Target: CENP-V/GFA domain-containing protein from sordariomyceta, MPSTRSEDWKSNPPYARPRDEPFTNTLRGSCHCGQVVYHLSRDRPLASKYCHCTDCQTLHGAPFQWAAIFEKHHVAFDRGVEGLAFYSAADKEPAHGLPCKVSCARCGSRIMDEGRNMVLLFPALVEFEGDEEVKANFAPEMHIFYTRRVVDITDGKPKWAGLNDKSELVGETR
Starting binder, a nanobody numbered sequentially from its first residue: QVQLVESGGGLVQVGGSLRLSCVVSGSNFDSNVVGWYRQAPGKRREMVADITSSGSTYYAGSVKGRFTISRDNAKKTSYLQMNNVKPEDTGVYYCRLVLFDDYWGQGTQVTVSS

Predicted structure:
């Protein structure tokens, strides 16, 4: 099956600002080298989770991934789109294919996981500027794929064996 | 089949109150985000408020402090309590399940009169 490559996605959020609605820069995120910069139009995600799955561990080189969910139109890249690198994990190809892993080509920072309508942003890249109330909006609400964990986290939050609502709640573990 | 049905719209005096309801049938309510949107004549549909599965809320600046969103997972229902309404609150109010696939209600008209 030929690789799907379309340039239409570059004219749509988050790669461009939404055309038909207001967008107020509310929070800023950036990669480690500063080449990639995006803004959020709201200061509260739709959901926030720790994912312990093996793919998250492998792709991020980390014990788990902290992800905050936004709609695409809540996010806009303002700098560095040409410097993004794309990886389709499903196809194992360095191309823009949804779902897509998006990183900075210069420094390797993981920028987002892009879905059809949503993006997963990584709050470690978000500049909270000491606003503890806004930072608290991003606190994870649950753990998913917790049976794959490499470390116990005793934070009192629900811990699911797989996806929430589609797997066993394994409760608290040490 | 997922269905969203809004109710509670109607005529309300400036400064008055109105409570909208959105009853969801089908699936995915408990794990989803419920949003309320509105559209005035000649304007784009805009977000009013949303509420996550854990009960965290977010409000548009134009309604913050006046409107309250809530949900009752047992009844598969979201409520939008509109207080101290203004003429600019006039429009068709829609509920939406935000995560996963887009699901929208048919809308309920709210008209604010002096």

All structures here are computed, and every effect is called from a structure prediction model's own judgment of the interface, with no laboratory measurement behind it.

Trial 1 makes Asn32Leu + Phe100Trp in the starting binder, the first in CDR1 and the second in CDR3. The modelled interaction gets stronger, and the pair becomes the running best. Asn32 has no steady contact with the target before the change, while Leu32 rests against the target's Asp165. Phe100 only grazes the target's Asn117; Trp100 packs across Pro99, Asp113, Glu114, Gly115, Met118, Val119 and Leu120. The pose also shifts, and the binder's Asn28 now packs on the target's Trp160 and hydrogen-bonds with Asn164 and Asp165. A likely reason is the larger aromatic surface of tryptophan, but the two changes arrive together and neither can be credited alone.

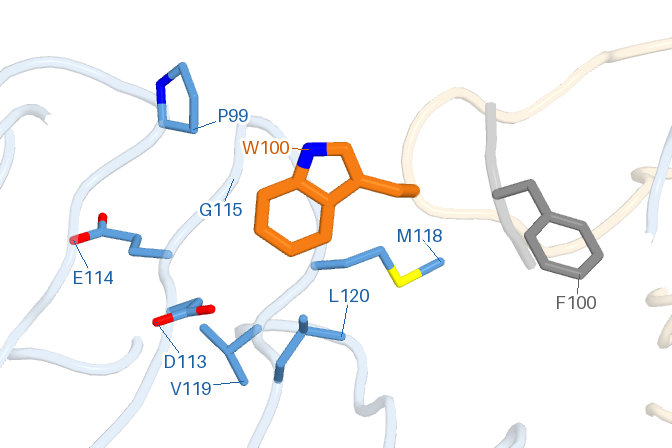
Phe100Trp, with the old side chain gray, the new one orange and the target's Pro99, Asp113, Glu114, Gly115, Met118, Val119 and Leu120 blue; the old binder is laid onto the new pose. Dashes in these pictures mark polar contacts in a single prediction; some don't hold up in repeat predictions, and the text doesn't count them.

Trial 2 makes Tyr58Leu + Asp102Gln, in CDR2 and CDR3. The modelled interaction gets much weaker, and the running best stays as it was. Before the change, Tyr58 packs on the target's Arg42, and Asp102 lightly touches the target's Asn117 and Met118. Afterwards the model no longer places the binder with confidence, so no new contacts can be read. Leucine lacks tyrosine's aromatic ring, which may cost packing against arginine, but the pair leaves the blame unassigned.

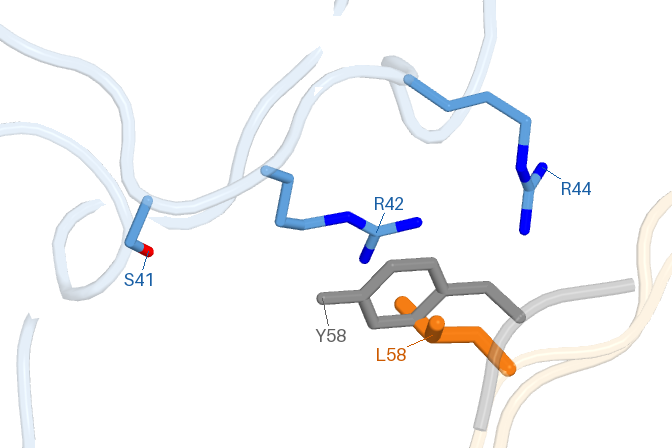
Tyr58Leu beside the target's Ser41, Arg42 and Arg44.

Trial 3 makes a single change in CDR3, Val98Ile. The modelled interaction is essentially unchanged, and the running best is kept. Val98 packs on the target's Leu46 and Met118; Ile98 keeps Leu46 but loses Met118. Elsewhere, the binder's Tyr58 gains packing on the target's Arg44, while the binder's Asp50 loses its packing on Leu46. Valine and isoleucine are both apolar and close in size, which probably explains why so little moves.

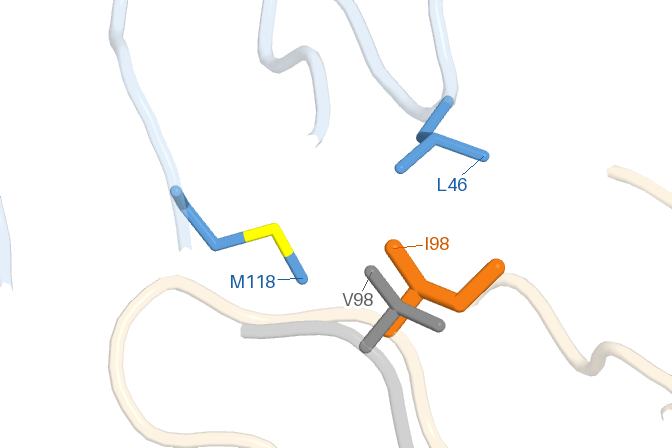
Val98Ile beside the target's Leu46 and Met118.

Trial 4 makes Ser27Asn + Asp50Tyr, in CDR1 and CDR2. The modelled interaction becomes much weaker, and neither change is carried forward. Ser27 makes only slight contact with the target's Asp165. Asp50 does more: it forms a salt bridge with the target's Arg42 and packs on Leu46. With both changes, the binder has no reliably predicted position. Tyrosine has no negative charge to offer Arg42, so losing that salt bridge is a plausible cause, though Ser27Asn is not ruled out.

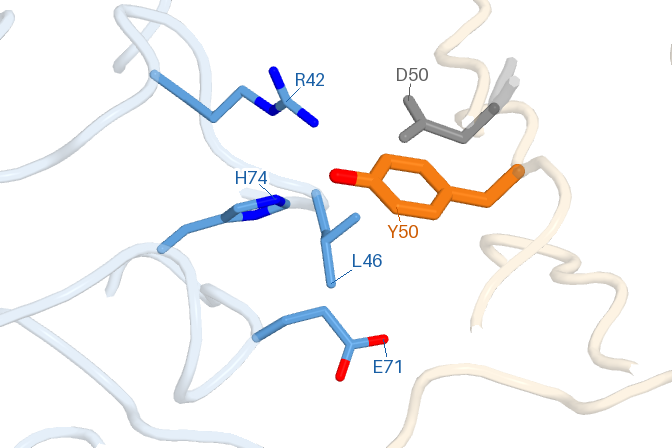
Asp50Tyr beside the target's Arg42, Leu46, Glu71 and His74.

Trial 5 returns to CDR2 with Tyr58Ile alone. The modelled interaction gets weaker, and Tyr58 stays in the running best. Tyr58 packs on the target's Arg42, whereas Ile58 packs on the neighboring Arg44 instead. The binder's Asp50 also loses its packing on the target's Leu46. The probable lesson is that an aliphatic side chain does not replace an aromatic one beside these arginines. Here the effect belongs to position 58 by itself.

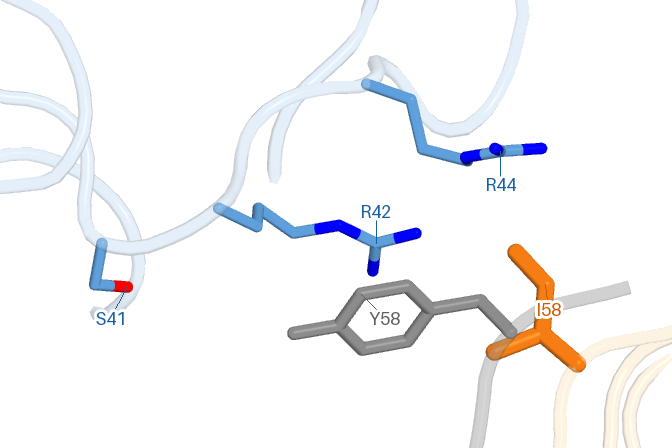
Tyr58Ile beside the target's Ser41, Arg42 and Arg44.

Trial 6 makes Ser53Ala, also in CDR2. The modelled interaction stays about the same, so the running best does not change. Ser53 has only faint contact with the target's Glu141 and Met142, and Ala53 has no steady contact at all. The binder's Tyr103 gains a hydrogen bond to the target's Asp165. Because the serine contributes little to begin with, removing its hydroxyl presumably costs little.

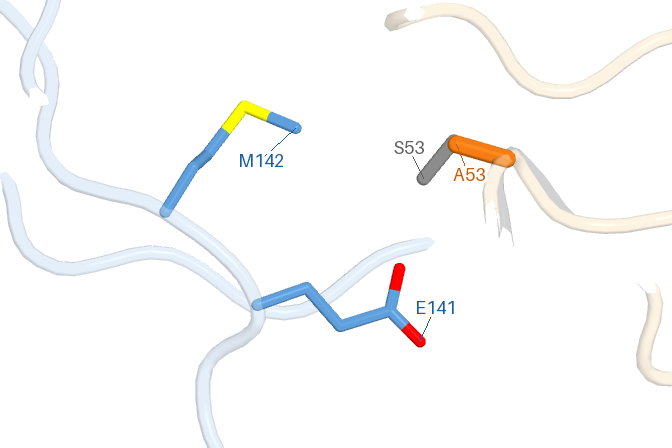
Ser53Ala beside the target's Glu141 and Met142.

Trial 7 makes Leu32Ser in CDR1, altering one of the two residues introduced in trial 1. The modelled interaction gets much weaker, and Leu32 is kept. In the running best, Leu32 packs on the target's Asp165. With Ser32, the model cannot settle the binder into a confident position. Serine is smaller and more polar than leucine, so lost packing is a reasonable inference. As the only change, it shows that the modelled complex depends heavily on this position.

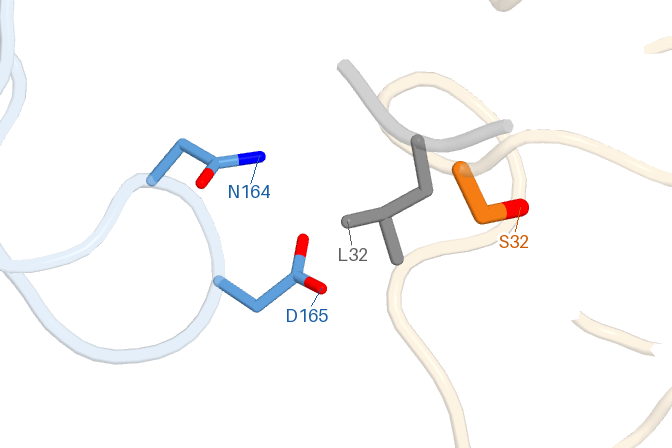
Leu32Ser beside the target's Asn164 and Asp165.

Trial 8 makes Leu32His + Arg96Gly, in CDR1 and CDR3. The modelled interaction is much weaker, and the running best stands. Leu32 packs on the target's Asp165, and Arg96 forms a salt bridge with the target's Glu71. After the changes, the prediction offers no dependable placement. Glycine has no side chain and so cannot keep the charge pairing with Glu71, which probably hurts. How much of the loss comes from His32 cannot be told.

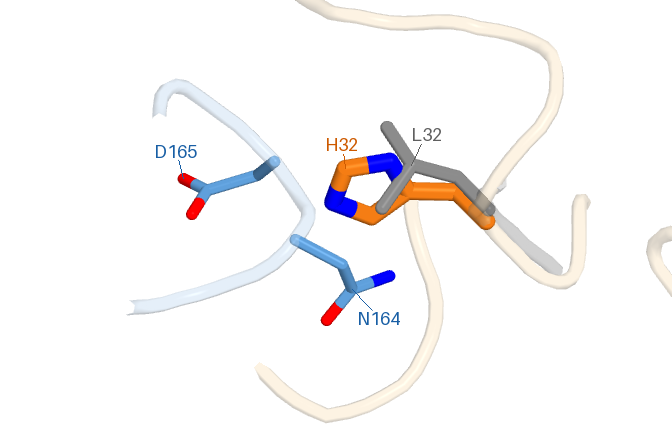
Leu32His beside the target's Asn164 and Asp165, with the variant laid onto the earlier design's pose.

Trial 9 makes Asn28Arg + Ser31Gly, both in CDR1. The modelled interaction gets much weaker, and both original residues remain. Asn28 packs on the target's Trp160, Asp165 and Lys166, and hydrogen-bonds to the backbones of Asn164, Asp165 and Ser167. Arg28 keeps Trp160 and the bond to Ser167 and adds a salt bridge with the target's Glu168, but loses the rest. Ser31 packs on Trp160 and Asn164 and makes several hydrogen bonds with Asn164; Gly31 keeps only the one from its own backbone. Glycine's missing side chain accounts for the contacts lost at 31, and one new salt bridge apparently does not make up for the pair's losses.

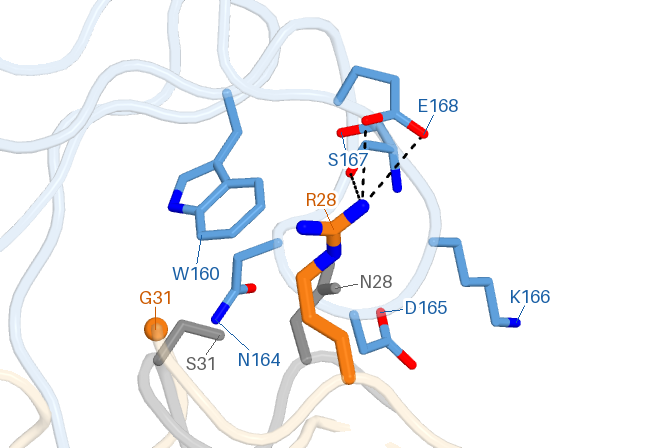
Asn28Arg + Ser31Gly beside the target's Trp160, Asn164, Asp165, Lys166, Ser167 and Glu168.

Trial 10 makes Ser27Tyr + Asn28Arg + Ser53Trp, two changes in CDR1 and one in CDR2. The modelled interaction is much weaker again, and none of the three is retained. Ser27 and Ser53 touch the target only lightly, at Asp165 and at Glu141 and Met142 respectively, while Asn28 holds the network described in trial 9. The new binder has no confident placement. Three larger side chains at once may crowd the surface, but the contacts cannot show which one matters.

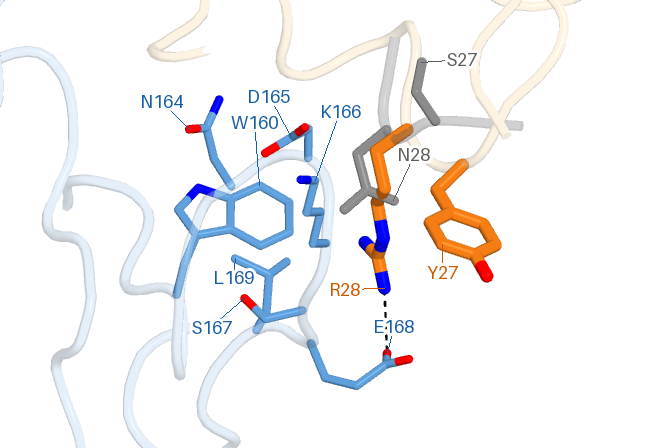
Asn28Arg + Ser27Tyr beside the target's Trp160, Asn164, Asp165, Lys166, Ser167, Glu168 and Leu169.

Trial 11 makes Gly26Arg + Ser56Asp, in CDR1 and CDR2. The modelled interaction gets much weaker, and the running best is untouched. Gly26 makes slight contact with the target's Lys166, and Ser56 with the target's Arg44. Neither new residue has a trustworthy position in the prediction. Arg26 would bring positive charge toward a lysine, which could be unfavorable. Asp56 might be expected to suit Arg44, yet the pair fails in the model, and the contacts do not say why.

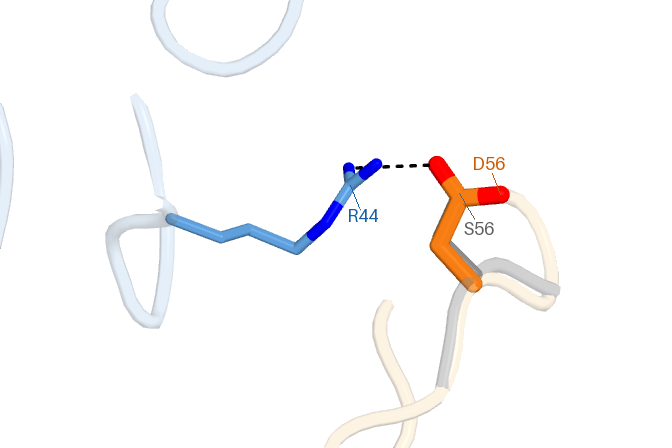
Ser56Asp beside the target's Arg44.

Trial 12 makes Ser56Gly alone. The modelled interaction gets stronger, and Gly56 joins Leu32 and Trp100 in the running best. At position 56 itself almost nothing changes: serine and glycine both just graze the target's Arg44. The gains lie nearby in CDR2, where the binder's Thr52 and the backbone of Ser54 each form a hydrogen bond to the target's Glu141, and Ser54 also packs on it. Some packing is lost elsewhere, including Val98 on the target's Leu46. The smaller residue may let its neighbors settle better, though that is only an inference.

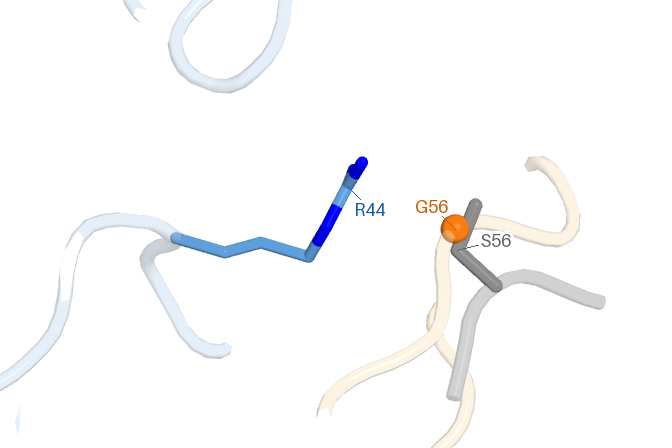
Ser56Gly beside the target's Arg44.

Trial 13 makes Leu32Phe + Ser54Phe, in CDR1 and CDR2. The modelled interaction gets weaker, and the running best keeps Leu32 and Ser54. Phe32 has no steady contact with the target, where Leu32 packs on Asp165. Phe54 packs on the target's Glu141, Met142 and Pro158, but both of Ser54's hydrogen bonds to Glu141 disappear. The pose shifts too, and Asn28 loses its packing on the target's Trp160 and its bonds to Asn164 and Asp165. Phenylalanine's side chain cannot hydrogen-bond to Glu141, a likely part of the cost, but the two changes are not separated.

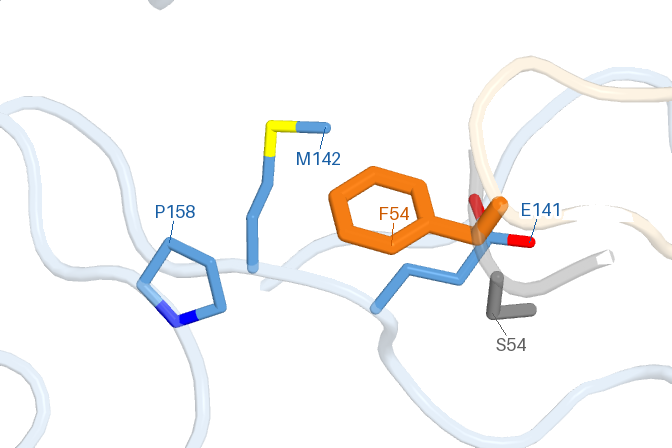
Ser54Phe beside the target's Glu141, Met142 and Pro158.

Trial 14 makes Ser27Thr + Asp30Ser + Ser53Ala, two changes in CDR1 and one in CDR2. The modelled interaction gets stronger, and all three enter the running best. Thr27 hydrogen-bonds to the backbone of the target's Asp165, which Ser27 merely brushes. Position 30 has no steady target contact before or after. The backbone of Ala53 gains a hydrogen bond to the target's Glu141, and the binder's Ser31 adds packing on Met142. Threonine keeps serine's hydroxyl, so it can still hydrogen-bond, but the benefit belongs to the trio. Ser53Ala alone made no clear difference in trial 6, in a binder that still had Ser56.

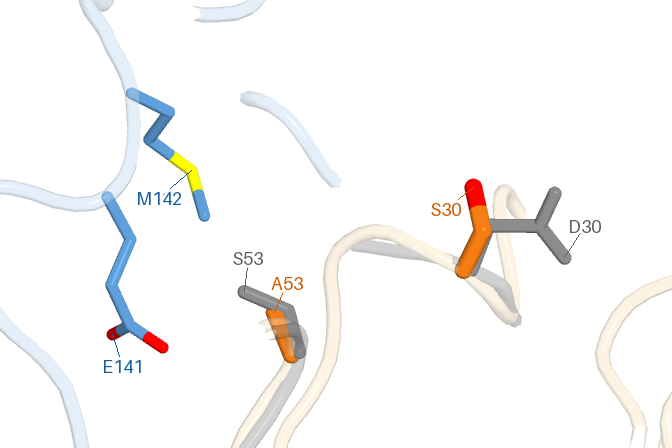
Ser53Ala + Asp30Ser beside the target's Glu141 and Met142.

Trial 15 makes Gly56Trp in CDR2. The modelled interaction gets much weaker, and Gly56 remains. Trp56 packs on the target's Arg44, which Gly56 barely reaches, and the binder's Trp100 gains packing on Glu114. Against this, Thr52 loses its hydrogen bond to the target's Glu141, Ser31 its packing on Met142, and the binder's own Arg44 its packing on the target's Asp20. The bulk of tryptophan probably disturbs these neighbors, outweighing its own new contact.

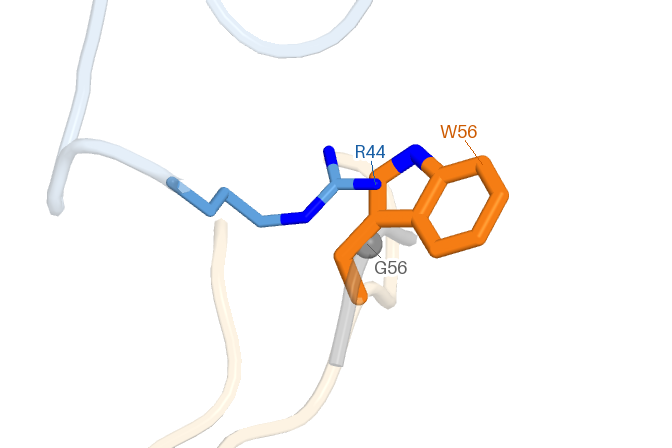
Gly56Trp beside the target's Arg44.

The overall best is the binder from trial 14, which carries Ser27Thr, Asp30Ser, Asn32Leu, Ser53Ala, Ser56Gly and Phe100Trp. Its modelled interaction is much stronger than that of the starting binder: QVQLVESGGGLVQVGGSLRLSCVVSGTNFSSLVVGWYRQAPGKRREMVADITASGGTYYAGSVKGRFTISRDNAKKTSYLQMNNVKPEDTGVYYCRLVLWDDYWGQGTQVTVSS

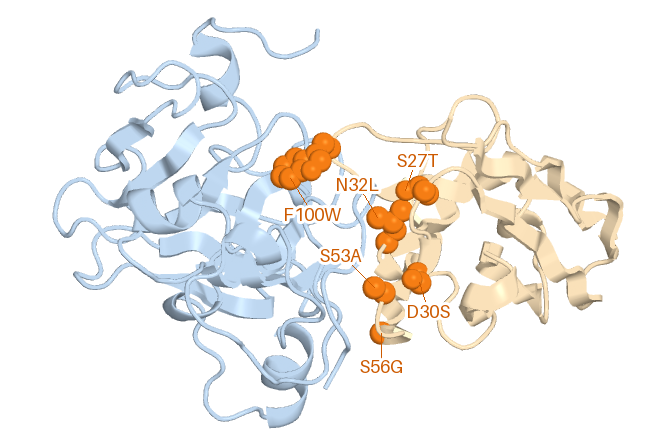
The whole final complex, with the target pale blue, the binder pale orange and the side chains that differ from the start shown as orange spheres.

For this target, the predictions favor a CDR1 that holds the stretch from Trp160 to Ser167. Position 32 wants leucine: serine alone is much worse, and histidine and phenylalanine fail in company. Asn28 and Ser31 supply polar contacts there, and variants that replace them do badly, though never in isolation. Threonine at 27 looks useful as part of a trio.

In CDR2, the predictions favor tyrosine at 58, beside the target's Arg42 and Arg44, over isoleucine and probably leucine. They favor glycine at 56 over serine and strongly over tryptophan, even though tryptophan makes more contact of its own. Small residues at 53 and 54 accompany hydrogen bonds to Glu141; larger ones there appear only in weaker combinations. Acidic Asp50 and, in CDR3, basic Arg96 pair with the target's Arg42 and Glu71, and are best kept, although their losses were tested only alongside other changes.

Also in CDR3, position 98 accepts valine or isoleucine, and Trp100 offers broad packing, with its benefit not separated from that of Leu32. What the predictions advise against is bulk at position 56, loss of the apolar side chain at 32, and trading an established network for a single new contact.